# Design review: a minibinder for a bacterial DUF5615 domain-containing protein

The binder in this review covered a patch of a bacterial DUF5615 domain-containing protein where strands, helices and loops meet. That surface mixes acidic and other polar side chains with several hydrophobic ones.

Target sequence: MKVEQRQMIERVIAREAIKGLLADDFKISVFDGEQTTLADSIDAAAIEAAMFTTDEDQLHVTHKHVNEKGWVLFIYGNDGHDVIADHTTNMEQSLKGASELADKIADEDPATLAQVLANLAQDLAREDHLPAD

Starting minibinder, 73 residues: MRKPTEEEKEFMMRVLKEYEKRYPYPARFIAERLKRGFSSPEGISAVVRKRALRFMKKYGTEEIYERFKEILQ

Here is the predicted structure of the unmutated complex.
Amino acid sequence: MKVEQRQMIERVIAREAIKGLLADDFKISVFDGEQTTLADSIDAAAIEAAMFTTDEDQLHVTHKHVNEKGWVLFIYGNDGHDVIADHTTNMEQSLKGASELADKIADEDPATLAQVLANLAQDLAREDHLPAD
Amino acid sequence: MRKPTEEEKEFMMRVLKEYEKRYPYPARFIAERLKRGFSSPEGISAVVRKRALRFMKKYGTEEIYERFKEILQ
Repeated sequence: MKVEQRQMIERVIAREAIKGLLADDFKISVFDGEQTTLADSIDAAAIEAAMFTTDEDQLHVTHKHVNEKGWVLFIYGNDGHDVIADHTTNMEQSLKGASELADKIADEDPATLAQVLANLAQDLAREDHLPAD
Repeated sequence: MRKPTEEEKEFMMRVLKEYEKRYPYPARFIAERLKRGFSSPEGISAVVRKRALRFMKKYGTEEIYERFKEILQ
């Protein structure tokens, strides 16, 4: 697997994780292993932009309405599908979409994986595409 | 998931220590994440359980894999 393909897999899984956490009404802080680079955000694009600058990120999450918190550990540079390395167990429901995507990628045969990666590349380009300036 | 017994924890740690001889980084990483889960009242995260099972499916015997699967269910 090429580095670019692994990094694309890591990014799409992270997007699904951010989506699930925000959908469950969490605010997200990003710790890059050295410092907190973003605090208590609900902006998915800003959260993703704060990630991927070191070899790891830890998302610290707090719920907007109740006294609930947790964390999700991301470690980059392995197989891609395993980018979510650990988390508090109360995050399992919020991470369901990311986990299903990771399992799909981990279990694909090589021929199908090439098409999955092509579709993911198109989805990433479309999501990054802002309206014309 | 259920809590592993002390015997089950010791089994998994001993197995991962043996596989560390050939796969030092992945085996050690899994062992460290399992230890964190053993010490946590919330238990072992789903992603750590999956990583351990995938590792044993790939590099272990069927007997070791099925035993890990039973423990980590």

All structures and binding outcomes described here were computed rather than measured. Each design was made from the running best and compared with it.

## A46S

The first design swapped Ala46, in the binder's third helix, for serine. The starting binder had no reliable placement on the target, so the alanine had no contacts to assign.

Within the binder, A46S increased predicted affinity for the target and was carried forward. Ser46 hydrogen-bonded to target Glu92 through both backbone and side chain. A hydroxyl suits a carboxylate, and the pairing may have helped locate the helix.

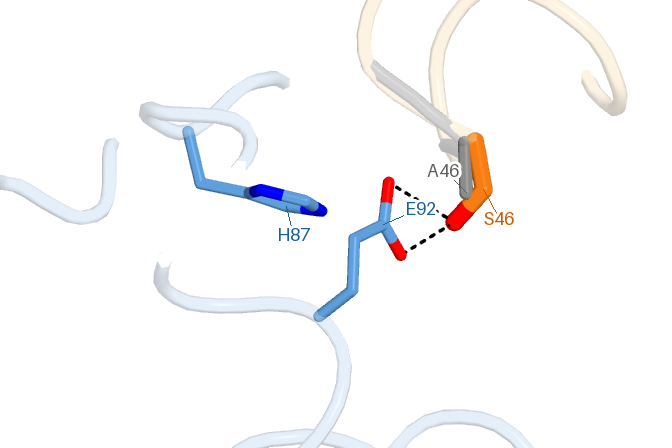
A46S beside target His87 and Glu92, with the old side chain gray, the new one orange and target residues blue. Dashes in these pictures mark polar contacts in a single prediction; a bond that most other predictions lack is treated as absent in the text.

## S46E/V47I

This design changed binder Ser46, the partner of target Glu92, and its neighbor Val47, which rested against target Ile84, Asp86 and His87.

Introduced together, the swaps were a large setback for predicted binding and were dropped. The binder no longer had a dependable position. Extra bulk at 47 may have crowded the target's strand, though that effect could not be separated from the glutamate's.

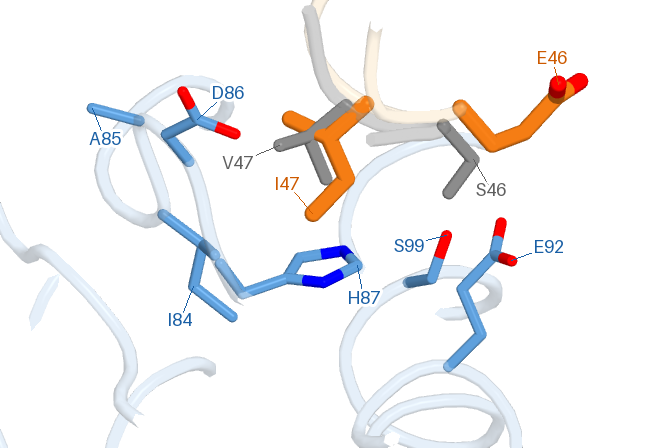
S46E/V47I with target Ile84, Ala85, Asp86, His87, Glu92 and Ser99.

## V47A

Binder Val47, still lying against target Ile84, Asp86 and His87, was swapped for alanine.

Versus the running best, V47A was predicted to bind far better, and it was kept. Ala47 sat against target Ile84 and Ala85. Its small methyl group probably let the helix settle onto the strand more comfortably than a branched side chain allowed.

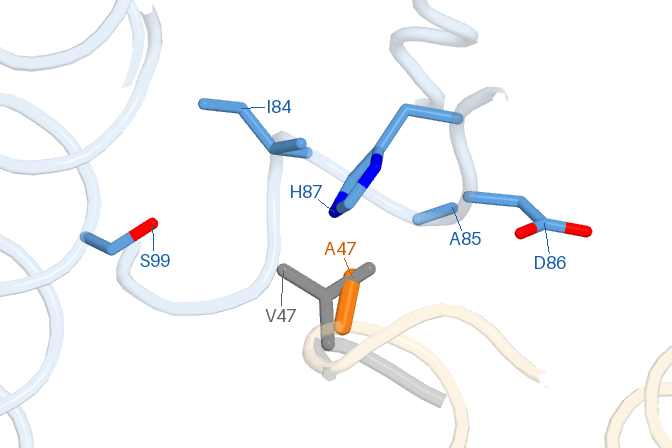
V47A with target Ile84, Ala85, Asp86, His87 and Ser99.

## Y25D/E42D

Two binder residues became aspartate. Tyr25, in the second helix, had no lasting target contact. Glu42, in a loop, lay against target Thr88 and Thr89 and hydrogen-bonded to the latter's backbone and side chain.

This variant was expected to be a stronger binder than the running best, and both swaps stayed. Asp25 also lacked a steady partner, while Asp42 touched target Thr89 and hydrogen-bonded to it through its own backbone. The shorter acid may have seated the loop better, though this design alone could not apportion the gain.

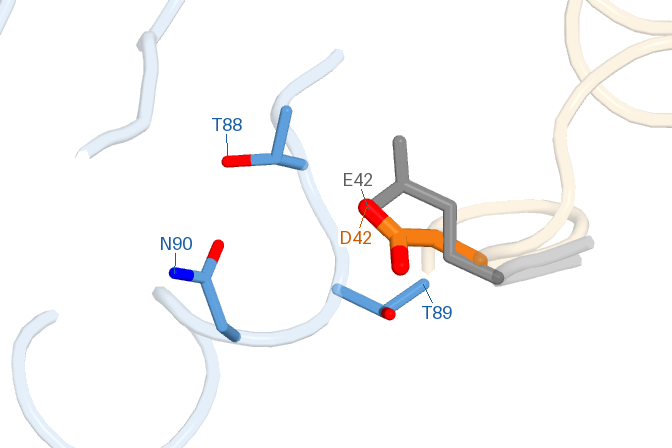
E42D with target Thr88, Thr89 and Asn90.

## R33A/I44R

Arg33, in the binder's second helix, had leaned on target Asp86 and formed a salt bridge with it. It became alanine, while loop residue Ile44, which only grazed target Thr89, became arginine.

The R33A/I44R change sharply decreased predicted affinity and was discarded. No convincing bound arrangement remained. Losing the salt bridge was a plausible cause, but the new arginine could also have disturbed the loop.

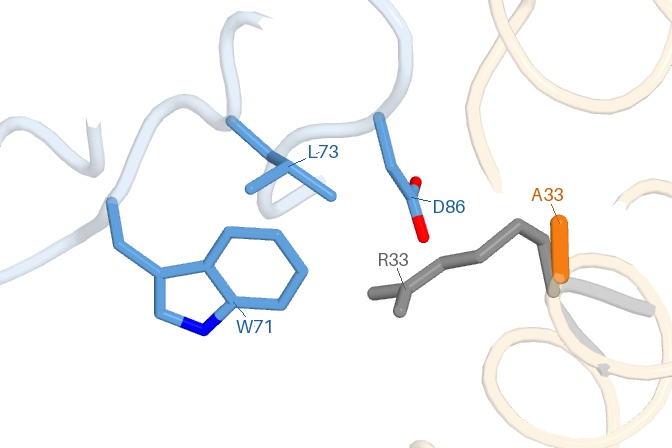
R33A laid onto the earlier design's pose, with target Trp71, Leu73 and Asp86.

## S46D/R54I

Both swaps fell in the binder's third helix, where Ser46 hydrogen-bonded to target Glu92 and Arg54 formed a salt bridge with target Asp103.

In this binder, S46D/R54I was a large setback for modelled binding and was not retained. Asp46 touched target Glu92 and kept only the backbone bond, while Ile54 merely brushed target His81. Binder Lys50 gained a hydrogen bond to target Ser99, apparently too little to offset the lost hydroxyl and charge pair.

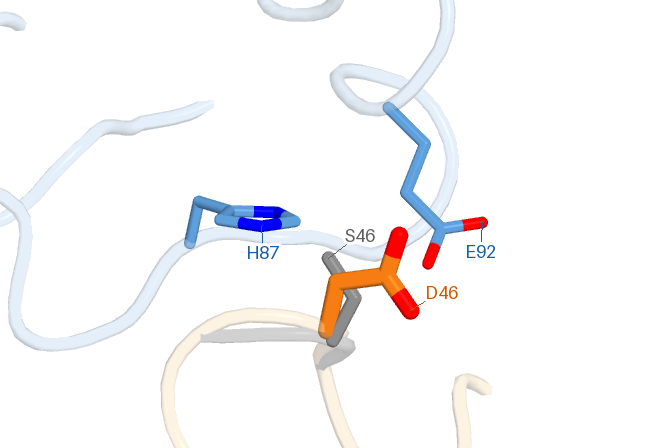
S46D with target His87 and Glu92.

## D42E

Binder Asp42, which touched target Thr89 and bonded to it through the binder's backbone, was returned to glutamate.

Versus the running best, D42E was predicted to bind worse, so aspartate stayed. Glu42 still touched target Thr89 but bonded to that residue's backbone instead. With charge unchanged, this isolated swap suggested that the shorter side chain fitted the loop's geometry better.

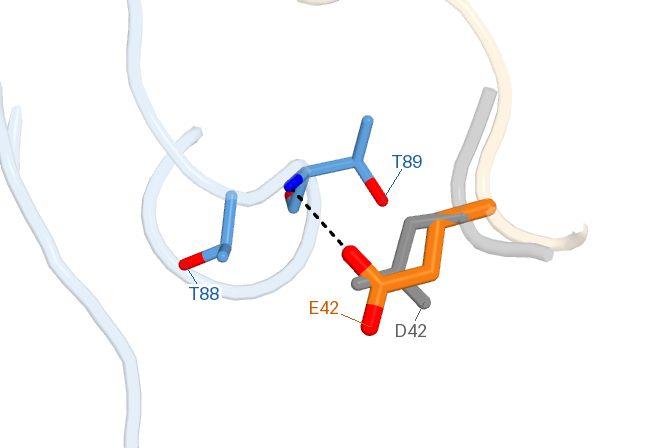
D42E with target Thr88 and Thr89.

## R33E

This design put glutamate in place of binder Arg33, a salt-bridge partner of target Asp86.

The R33E variant was computed to be much the weaker binder and was set aside. It could not be placed reliably on the target. An attraction had probably become a repulsion, and the result agreed with the earlier design that removed this arginine.

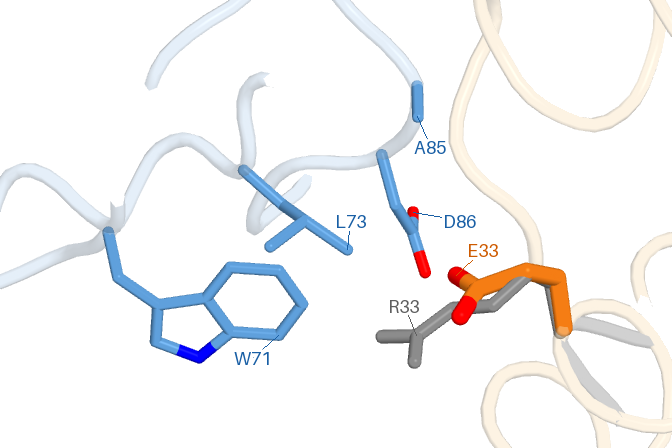
R33E laid onto the earlier design's pose, with target Trp71, Leu73, Ala85 and Asp86.

## R36L/S45L

Leucine replaced two binder residues. Arg36, in the second helix, had lightly touched target Trp71. Ser45, in the loop, had hydrogen-bonded to target Asp86 and rested against target His87.

Within the binder, R36L/S45L greatly decreased predicted affinity and was dropped. The bound position became uncertain. Leucine cannot replace serine's side-chain hydrogen bond, and removing a positive charge near an acidic surface may have added to the cost.

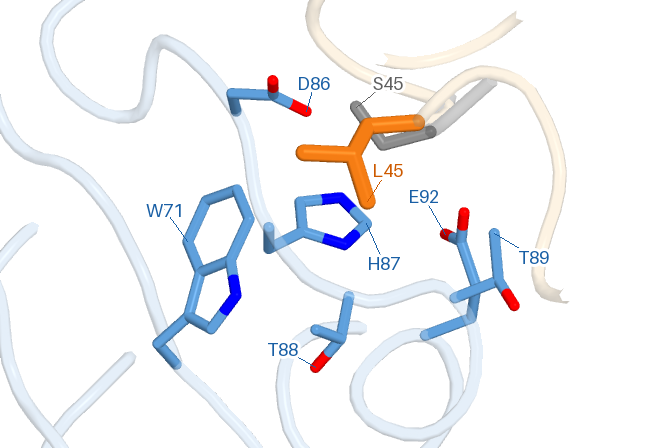
S45L laid onto the earlier design's pose, with target Trp71, Asp86, His87, Thr88, Thr89 and Glu92.

## S45H

Binder Ser45, in contact with target Asp86 and His87, was next changed alone, to histidine.

S45H was a major setback for predicted binding, and serine was retained. No trustworthy complex emerged. Histidine can form hydrogen bonds, so polarity alone seemed insufficient: the position probably needed serine's small size or exact reach.

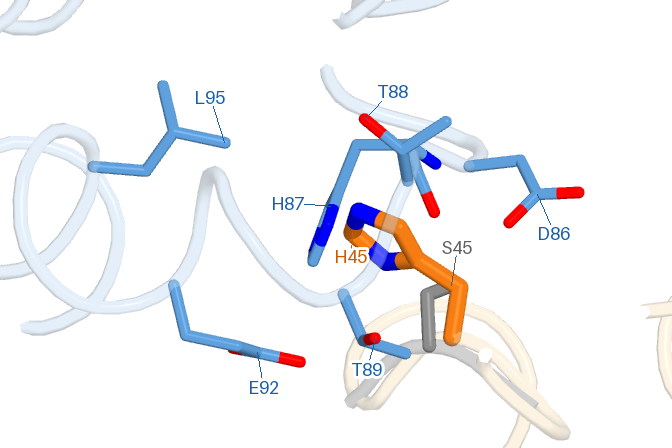
S45H laid onto the earlier design's pose, with target Asp86, His87, Thr88, Thr89, Glu92 and Leu95.

## S45P/A47I

Proline replaced binder Ser45, beside target Asp86 and His87, and isoleucine replaced binder Ala47, beside target Ile84 and Ala85.

Versus the running best, S45P/A47I was predicted to bind far worse and went no further. It had no well-defined docking position. Proline lacks the hydroxyl and constrains the backbone, while isoleucine adds bulk where trimming had helped, so either could have been responsible.

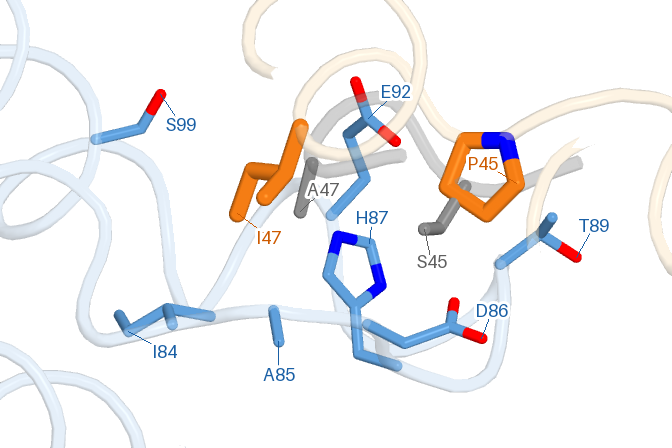
S45P/A47I with target Ile84, Ala85, Asp86, His87, Thr89, Glu92 and Ser99.

## S46E

Binder Ser46, hydrogen-bonded to target Glu92, became glutamate, this time with no accompanying swap.

The variant was expected to be about as good a binder as the running best, which stayed in place. Glu46 kept the backbone bond and lay against target Glu92, bringing like charges close. Elsewhere, binder Arg49 gained a salt bridge with target Glu92, and binder Lys50 a hydrogen bond to target Ser99, which may have compensated. This pointed toward isoleucine as the trouble in S46E/V47I, although the surrounding sequence had since changed.

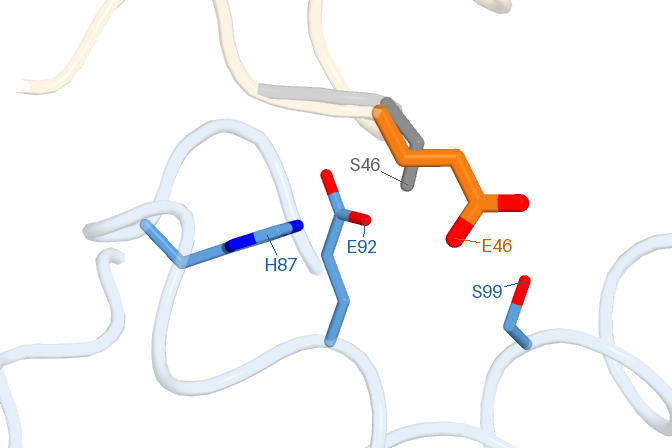
S46E with target His87, Glu92 and Ser99.

## V48R

Val48, in the binder's third helix, sat against target Asp86 and was swapped for arginine.

The V48R change steeply decreased predicted affinity and was rejected. The binder lost its clear placement. Despite the nearby acid, there was probably too little room for a long charged side chain.

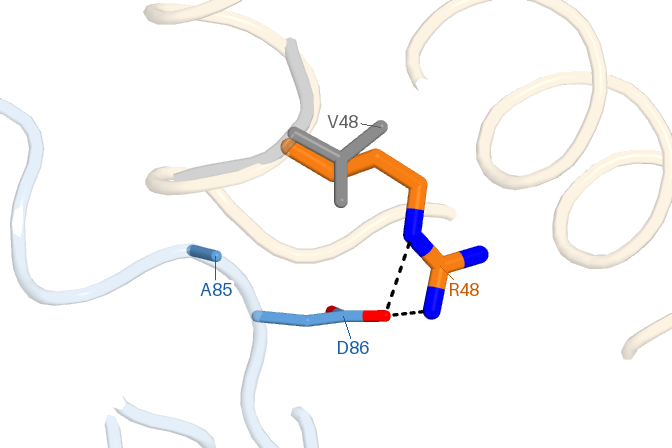
V48R with target Ala85 and Asp86.

## R51M

Methionine replaced binder Arg51, further along the same helix. The arginine had lain against target Asp82, forming a salt bridge with its side chain and a hydrogen bond to its backbone.

Introduced into this binder, R51M was a setback for computed binding, so arginine stayed. Met51 only skimmed target Ala85. Methionine offers length without charge or hydrogen-bond donors, which likely explained the loss.

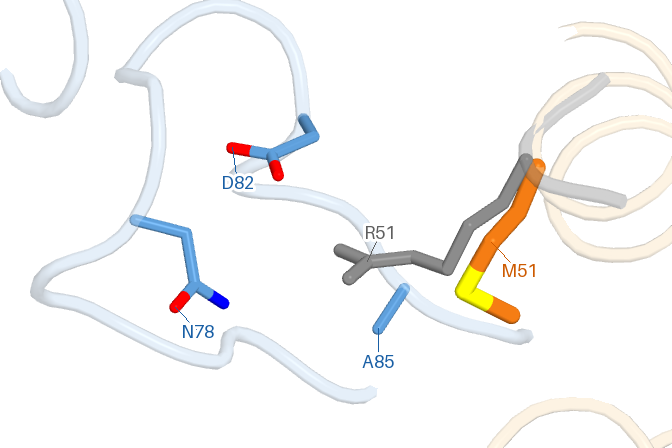
R51M with target Asn78, Asp82 and Ala85.

## F29Y/S46A

Phe29, in the binder's second helix, nestled against target Ile75 and Ala85 and became tyrosine. Binder Ser46, bonded to target Glu92, returned to alanine.

Versus the running best, F29Y/S46A was predicted to bind far worse, and neither swap was kept. Tyr29 retained only the contact with target Ile75. Ala46 touched target Glu92 and kept the backbone bond, while binder Arg49 gained a salt bridge to that glutamate and binder Lys50 a hydrogen bond to target Ser99. The cost may have come from adding a hydroxyl at a hydrophobic patch, removing one beside an acid, or both.

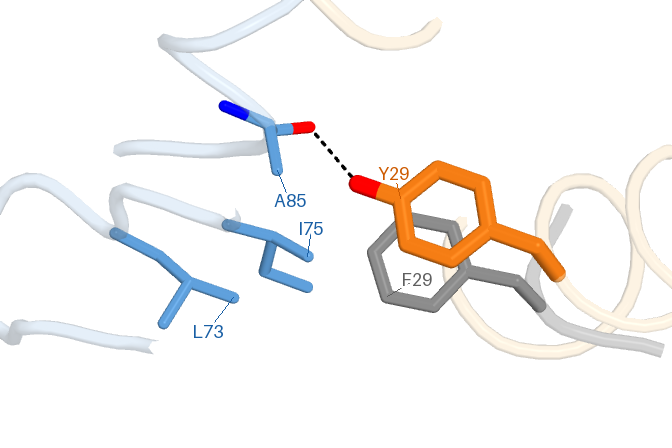
F29Y with target Leu73, Ile75 and Ala85.

## S39G/P41E

Ser39, in the binder's second helix, became glycine, and Pro41, in the following loop, became glutamate. Neither had touched the target consistently.

The S39G/P41E variant was predicted to be the stronger binder and became the running best. Neither new residue made a lasting contact, so direct interactions did not explain the gain. A more flexible loop was one possibility.

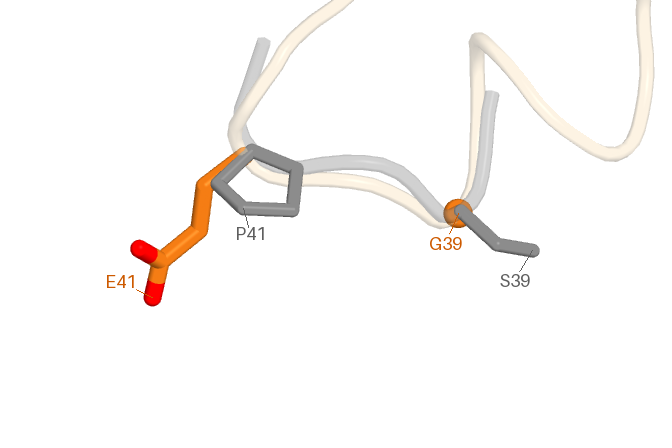
S39G/P41E, with no target residue close enough to be drawn.

## Y25D/S39G/P41E/E42D/A46S/V47A

The best design overall carried these six swaps. It was predicted to bind far better than the start, with a confidently modelled interface.

Final sequence: MRKPTEEEKEFMMRVLKEYEKRYPDPARFIAERLKRGFGSEDGISSAVRKRALRFMKKYGTEEIYERFKEILQ

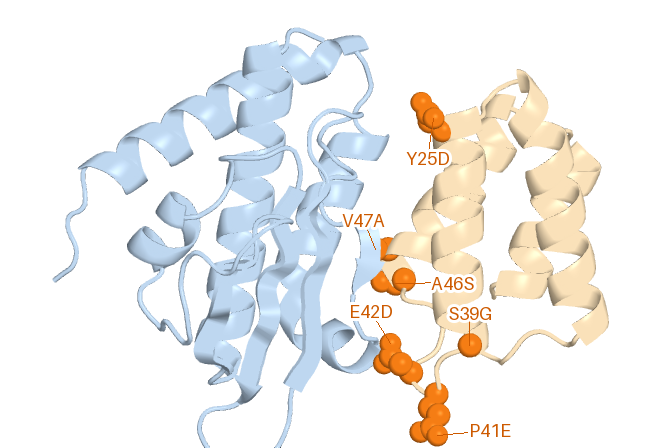
The whole final complex, with the target pale blue, the binder pale orange and side chains that differ from the start as orange spheres.

## What this target wants from a binder

The predictions favored compact side chains against the target's strand around Ala85 to His87: serine at binder position 45, alanine at 47 and valine at 48. Beside them, binder Asp42 suited target Thr89 better than glutamate did. Binder Ser46 supplied a hydroxyl for target Glu92, though glutamate was tolerated there, and binder Phe29 gave target Ile75 and Ala85 a hydrophobic partner.

Around that center, the predictions favored positive charges facing the target's acids. In the final model, binder Arg33 and Arg36 paired with target Asp86, binder Arg51 with target Asp82, and binder Lys50 and Arg54 with target Asp103. Of these binder residues, only Arg33 and Arg51 were tested alone.

On this computed evidence, the changes to avoid were added bulk at binder positions 45, 47 and 48, and the removal or reversal of the positive charges that met the target's aspartates.